The target is a DUF2442 domain-containing protein from the Terrabacteria group: MYIIDGIAYAGEQKPALRVSGVRPLDDFRLWVRFSTGETKIFDCKPLFKLPIFAPLRTPETFHSVYIDYGVVTWMGGTIDIAPETLYDGGAPVQEASPA

The starting binder is an antibody Fv, with a heavy chain (HC) and a light chain (LC): VH: QVQLVQSGAEVKKPGASVKVSCKASGYTFTDYQIHWVRQAPGQGLEWMGRIKPGDGTAKYAPRLQDRVTMTRDTSTSTVYMELSSLRSEDTAVYYCARELDDADGMDYWGQGTTVTVSS VL: DVVMTQSPLSLPVTLGQPASISCKSSQSLQTSGGFSYLNWFQQRPGQSPRRLIYEASKRASGVPDRFSGSGSGTDFTLKISRVEAEDVGVYYCMQSYTAPETFGQGTRLEIK

Predicted complex (target, then binder):
Amino acid sequence: MYIIDGIAYAGEQKPALRVSGVRPLDDFRLWVRFSTGETKIFDCKPLFKLPIFAPLRTPETFHSVYIDYGVVTWMGGTIDIAPETLYDGGAPVQEASPA
Amino acid sequence: QVQLVQSGAEVKKPGASVKVSCKASGYTFTDYQIHWVRQAPGQGLEWMGRIKPGDGTAKYAPRLQDRVTMTRDTSTSTVYMELSSLRSEDTAVYYCARELDDADGMDYWGQGTTVTVSS
Amino acid sequence: DVVMTQSPLSLPVTLGQPASISCKSSQSLQTSGGFSYLNWFQQRPGQSPRRLIYEASKRASGVPDRFSGSGSGTDFTLKISRVEAEDVGVYYCMQSYTAPETFGQGTRLEIK
Repeated sequence: MYIIDGIAYAGEQKPALRVSGVRPLDDFRLWVRFSTGETKIFDCKPLFKLPIFAPLRTPETFHSVYIDYGVVTWMGGTIDIAPETLYDGGAPVQEASPA
Repeated sequence: QVQLVQSGAEVKKPGASVKVSCKASGYTFTDYQIHWVRQAPGQGLEWMGRIKPGDGTAKYAPRLQDRVTMTRDTSTSTVYMELSSLRSEDTAVYYCARELDDADGMDYWGQGTTVTVSS
Repeated sequence: DVVMTQSPLSLPVTLGQPASISCKSSQSLQTSGGFSYLNWFQQRPGQSPRRLIYEASKRASGVPDRFSGSGSGTDFTLKISRVEAEDVGVYYCMQSYTAPETFGQGTRLEIK
């Protein structure tokens, strides 16, 4: 939001939420760094009940995760997860990227 | 030590194609995206696109997308950029550069490959 | 495409004096948490570009602390606190917020 002539206005001026770092971990978890500076661990296993995410059950496919302009992505864009989903469902961690 | 070693200089005629290679070493090849950036003589830098070596997917600059193709060979840790239908304005030094995450920028660059397009 | 505008395009500087380069983007590069998808590169004569600054203000490994980046949103600055002879070259800003990545025109730094 912003202030004009001493009056605060609510608005959609919030910066967009983006993923700025991602690393695949064991047991189908993701280490995720957000544009807020926060890091979280997200468990992807609950998503596997949805057919669109079934290919991620293959560890090689899961480990090929990357970021496409702020969005966690696999398989050339066939599979992605919204930053808000990762943020809301992730458990906070205050650490550097895993090795 | 990280190295991105590019193929040698090329001289081409208008209408031909060129394929430039970029061989990576000193790191886990599939962990990093590879970008291609070119620089015409005396000019600034122009982003051409990037490829994810793990699954081979690429994104191209819209101005070039009908003429550029990026591929990789994971067995040799090499990425390729092919530009077709060459024009004189494609004369440039072509660089590959690696990037870990979107916010990290291109941290290591190849030595550059000069492509000259003349009749 | 996001247009990146650098000023000045030519920057003659006396050794040991500070230098400052401006980069403005045609749209905000700002995200939540305060970092912007803005990078600075140095290209010495005859060499490949070298990353100096990422996320607008973070210095890359091996870059001397006389280099600093600042700014957010649409306005960014690269500063060199004391120019040395080895700093001669062209400096580029680049946004990586949205494809296609775009560079500023470059600022040529020269010792007068």

The site spans two stretches of the target. One is basic, with Arg18, Arg23 and Arg33 alongside Ser20 and Ser35. The other runs through strand residues Tyr66, Ile67 and Asp68 into a loop at Tyr69 and Gly70. Binder residues carry an HC or LC label, and numbering is sequential along each chain. All structures and binding outcomes here are computed, not measured.

The first design puts alanine in place of both HC Asp55 and HC Thr57 in CDR-H2. Both original residues graze target Tyr66, and they brush Met75 and Gly76 respectively. The double substitution enhances predicted affinity, making this design the incumbent, the best so far and the basis for further mutations. Both alanines rest against Tyr66. Small nonpolar groups may suit the ring better than polar ones, though neither mutation can be credited alone.

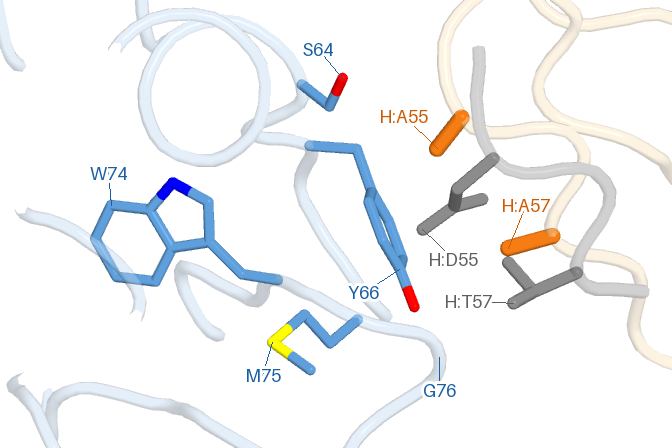
Alanine in place of HC Asp55 and HC Thr57 near target Ser64, Tyr66 and Met75, with old side chains gray, new ones orange and target residues blue. These views use one predicted model apiece and draw its polar contacts as dashes; a bond that most other predictions lack is treated as absent in the text.

Next comes arginine in place of HC Asp102, a CDR-H3 residue that lies against target Ile67 and hydrogen-bonds to the Gly70 backbone. In silico, this should lower affinity sharply. No reliable bound arrangement emerges. Arginine cannot accept hydrogen bonds as a carboxylate does, and its charge is probably unwelcome near target Arg18.

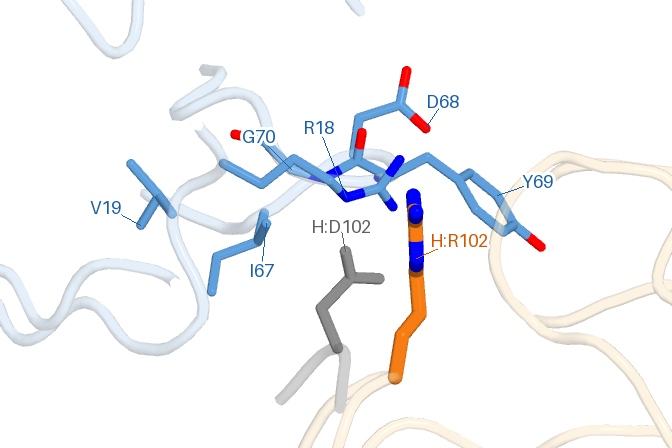
Arginine in place of HC Asp102, overlaid on the earlier pose near target Arg18, Ile67 and Gly70.

Another design pairs tryptophan in place of LC Tyr37 with alanine in place of LC Ser96. The tyrosine packs against target Arg18, while the serine skims Arg18 and Tyr69. With both mutations in the incumbent, predicted binding is weakened. The pose is uncertain. The larger ring may crowd Arg18, but the two effects cannot be separated.

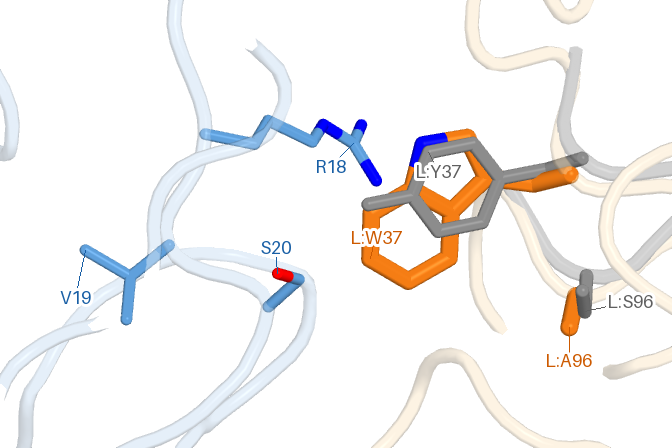
Tryptophan in place of LC Tyr37 and alanine in place of LC Ser96, with target Arg18, Val19 and Ser20.

Serine in place of LC Tyr97 changes a CDR-L3 residue that leans on target Arg18 and also hydrogen-bonds to it through its own backbone. The substitution reduces predicted affinity. The backbone bond survives, but both this position and LC Thr31 stop packing against Arg18, suggesting that the ring helps enclose the arginine.

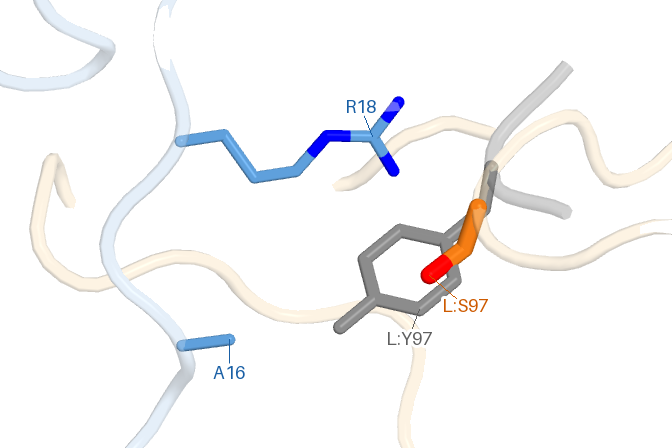
Serine in place of LC Tyr97, beside target Ala16 and Arg18.

Tyrosine in place of LC Gly33 comes together with valine in place of LC Glu101. The glycine shares a backbone hydrogen bond with target Ser35, and the glutamate touches and hydrogen-bonds to target Tyr69. In silico, the pair should lower affinity greatly. The complex cannot be modelled with confidence. The loop may need glycine's flexibility, and valine's side chain cannot hydrogen-bond, so either mutation could contribute.

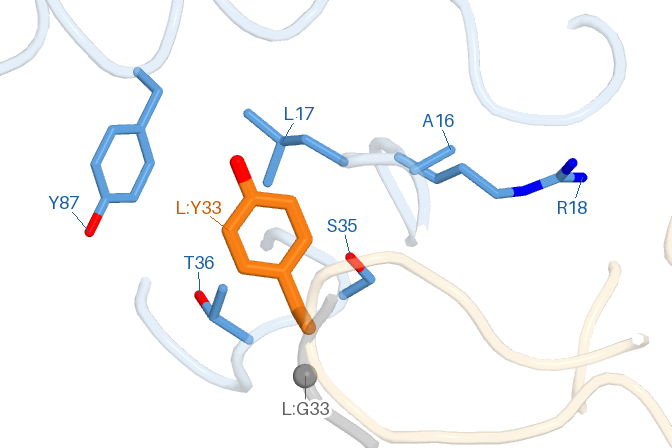
Tyrosine in place of LC Gly33, overlaid on the earlier pose near target Leu17, Ser35 and Thr36.

Tryptophan in place of LC Ser96 revisits the small residue that skims target Arg18 and Tyr69. When it enters the incumbent, predicted binding is severely weakened. No dependable pose results, plausibly because the indole does not fit. Light contact need not mean spare room.

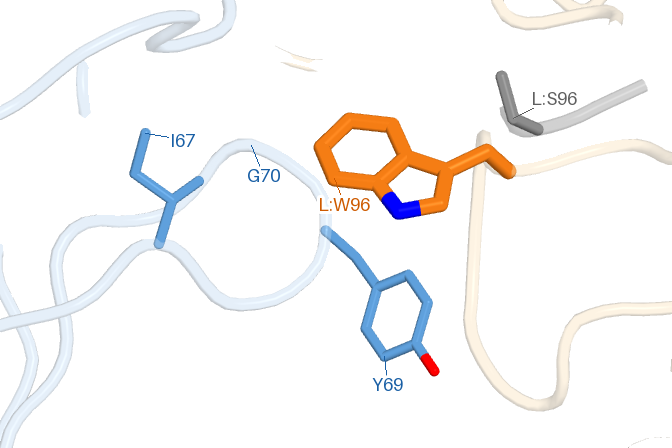
Tryptophan in place of LC Ser96, with target Ile67, Tyr69 and Gly70.

In CDR-L1, valine goes in place of LC Phe35, which rests on target Ser35. The substitution enhances predicted affinity and joins the incumbent. Valine only grazes that serine, and hydrogen bonds vanish between LC Ser32 and target Ser35 and between HC Asp102 and target Gly70. These contacts do not explain the gain.

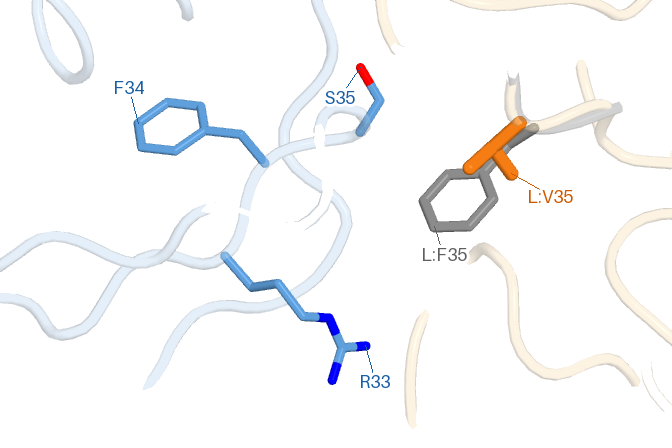
Valine in place of LC Phe35, near target Arg33, Phe34 and Ser35.

Asparagine in place of LC Tyr97 offers a polar amide where the ring lies against target Arg18. In silico, this should lower affinity. Asparagine keeps the backbone bond and adds a side-chain hydrogen bond to Arg18, but packing is lost there and at target Ser20, Ser35 and Ile67. As with serine, the missing aromatic surface seems to matter.

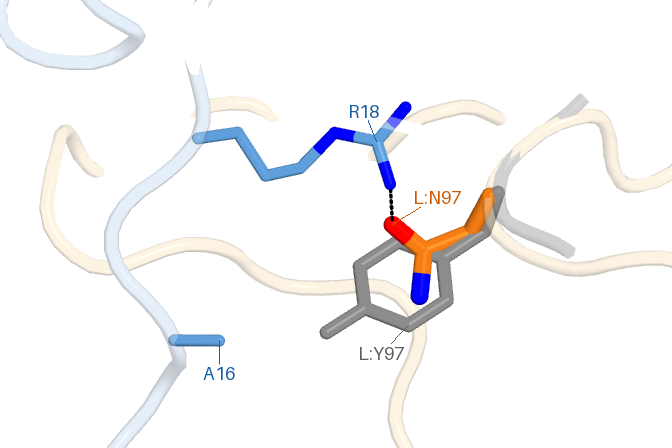
Asparagine in place of LC Tyr97, beside target Ala16 and Arg18.

Methionine in place of LC Ala99 lengthens a side chain that sits against target Tyr69. When it is introduced, modelled binding is weakened. Methionine still meets Tyr69, and HC Asp101 gains contact with target Arg33, so the contacts offer no clear cause. Confining a long, flexible chain may carry a cost.

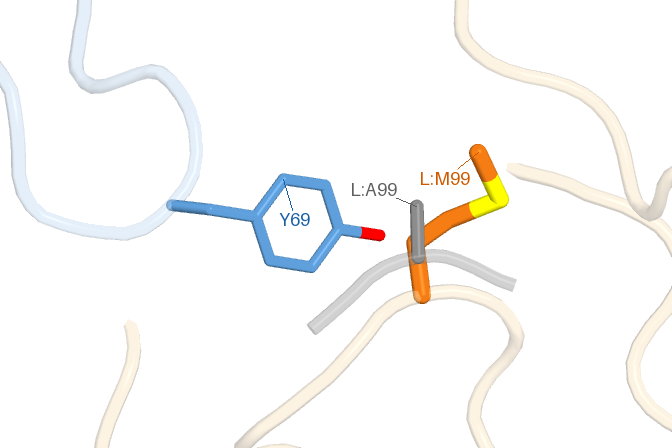
Methionine in place of LC Ala99, next to target Tyr69.

The next design has proline in place of LC Tyr37, a packing partner of target Arg18. The substitution reduces predicted affinity. Proline makes no lasting target contact, and LC Thr31 leaves target Ser35. LC Gln30 and LC Ser32 reach target Pro15 and Leu17 respectively, which apparently does not make up for the ring.

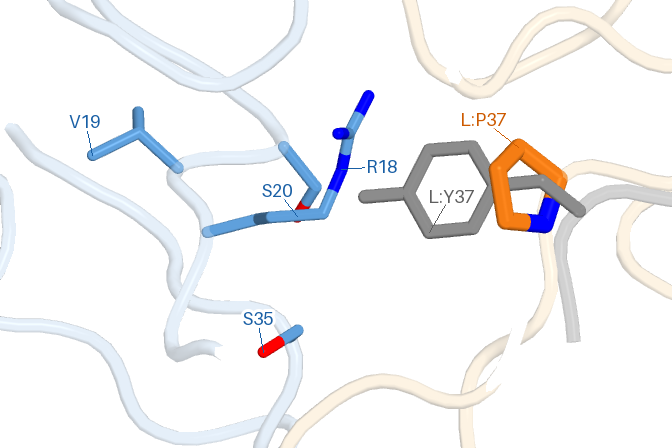
Proline in place of LC Tyr37, with target Arg18, Ser20 and Ser35.

Alanine in place of LC Glu101 shortens the residue that touches and hydrogen-bonds to target Tyr69. In silico, this should not appreciably alter affinity, and the incumbent stays. Alanine loses those contacts, and the salt bridge from HC Arg50 to target Asp68 also goes. Packing shifts from target Arg18 and Ile67 toward Ser20 and Ser35, which may compensate.

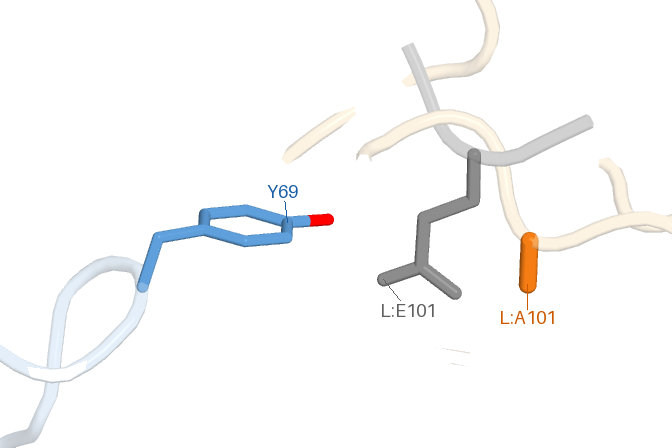
Alanine in place of LC Glu101, near target Tyr69.

Leucine goes in place of LC Gln30, which just reaches target Pro15. With this mutation, predicted binding is essentially unchanged, so it is not kept. Leucine settles against the proline, but HC Asp101 loses its salt bridge to target Arg23, and CDR-H3 packing at target Ser20 and Ile67 recedes. Gain and loss may cancel.

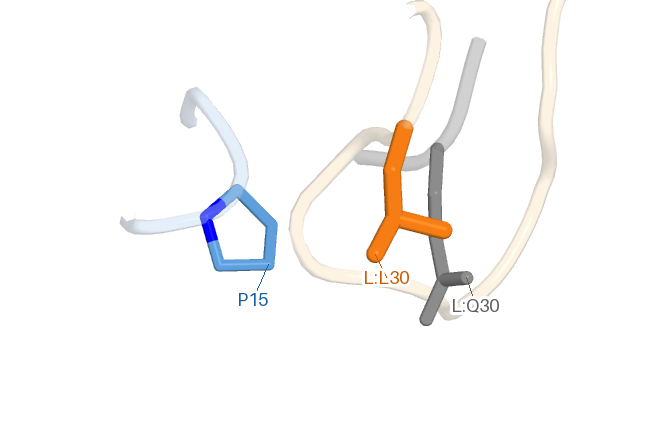
Leucine in place of LC Gln30, beside target Pro15.

Glutamate in place of HC Asp102 adds a methylene to a residue that now contacts target Ile67 and hydrogen-bonds to the Tyr69 backbone. The substitution enhances predicted affinity and is carried forward. Glutamate forms a salt bridge with target Arg18, packs against Ile67 and Tyr69, and bonds to the Tyr69 and Gly70 backbone, while its own backbone pairs with that of Ser20. The extra reach appears to let one acid tie together both stretches of the site.

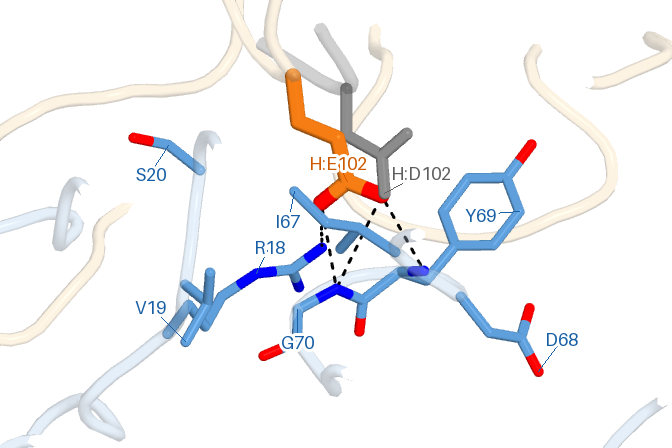
Glutamate in place of HC Asp102, among target Arg18, Ser20, Ile67, Tyr69 and Gly70.

In CDR-H1, phenylalanine goes in place of HC Gln33, which has no persistent target contact. In silico, this should raise affinity, and the design becomes the incumbent. The ring only brushes target Ile67. HC Arg50 gives up its salt bridge to target Asp68, packs against Tyr69 and takes over from HC Lys52 in bonding to the Ile67 backbone. The benefit may be indirect, arising from repositioned neighbors.

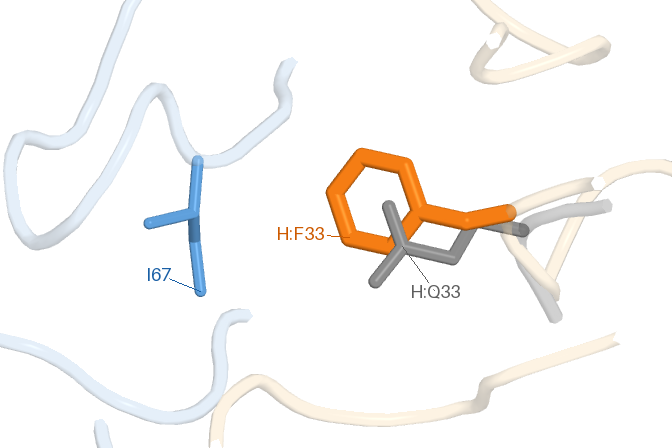
Phenylalanine in place of HC Gln33, near target Ile67.

Aspartate in place of LC Thr31 puts a charge where threonine lies against target Arg18 and Ser35. When it enters the incumbent, predicted binding is greatly weakened. Aspartate keeps that packing but forms no salt bridge with Arg18. HC Arg50 regains target Asp68, while HC Asp101 loses target Ser20, Gly21 and Arg23. An unpaired charge may be costly to bury and may disturb CDR-H3.

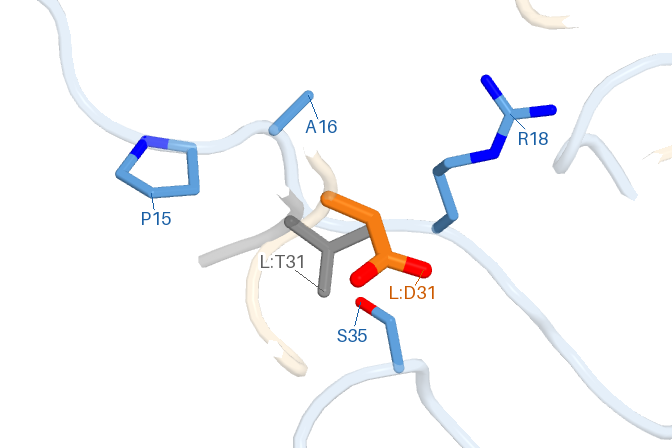
Aspartate in place of LC Thr31, with target Pro15, Ala16, Arg18 and Ser35.

Another design combines aspartate in place of HC Glu102, which links target Arg18 and Ser20 to Ile67, Tyr69 and Gly70, with leucine in place of LC Val35, which grazes target Ser35. The double substitution reduces predicted affinity. Leucine packs against the serine, and aspartate holds Tyr69 and Gly70 but loses Arg18, Ser20 and Ile67. The shorter acid is the likely cause, given the earlier comparison at this position, though leucine's share is unknown.

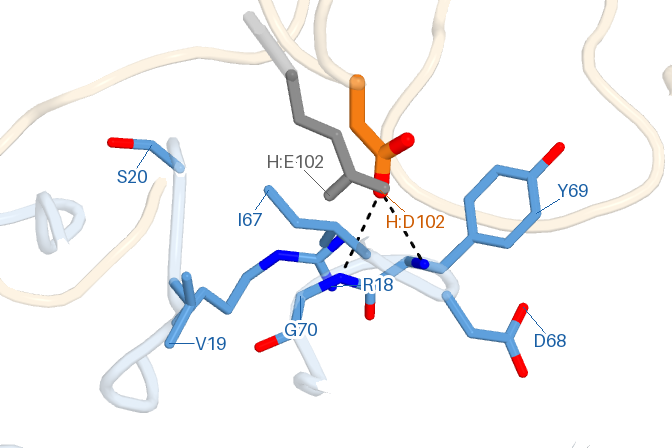
Aspartate in place of HC Glu102, among target Arg18, Ser20, Ile67, Tyr69 and Gly70.

The best design overall carries HC Phe33, HC Ala55, HC Ala57, HC Glu102 and LC Val35, and is predicted to bind far better than the start: VH: QVQLVQSGAEVKKPGASVKVSCKASGYTFTDYFIHWVRQAPGQGLEWMGRIKPGAGAAKYAPRLQDRVTMTRDTSTSTVYMELSSLRSEDTAVYYCARELDEADGMDYWGQGTTVTVSS VL: DVVMTQSPLSLPVTLGQPASISCKSSQSLQTSGGVSYLNWFQQRPGQSPRRLIYEASKRASGVPDRFSGSGSGTDFTLKISRVEAEDVGVYYCMQSYTAPETFGQGTRLEIK

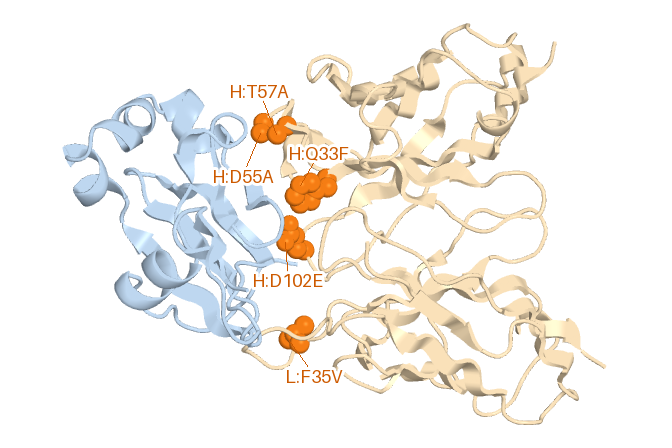
The whole final complex, with the target pale blue, the binder pale orange and side chains that differ from the start as orange spheres.

Against this target, the predictions favor an acidic CDR-H3. Glutamate at HC 102 spans target Arg18 and the Tyr69–Gly70 backbone, while HC Asp101 pairs with target Arg23 and Arg33, and HC Asp104 with Arg33. They favor tyrosines at LC 37 and LC 97 and threonine at LC 31 around target Arg18. Alanine suits the positions against the target's own tyrosines: HC 55 and HC 57, taken together, on Tyr66, and LC 99 on Tyr69. Phenylalanine at HC 33 and valine at LC 35 are preferred despite little direct contact, and LC 30 and LC 101 show some tolerance. The predictions disfavor arginine at HC 102, great bulk at LC 96, removing the rings around Arg18, and aspartate at LC 31, even with a target arginine next to it.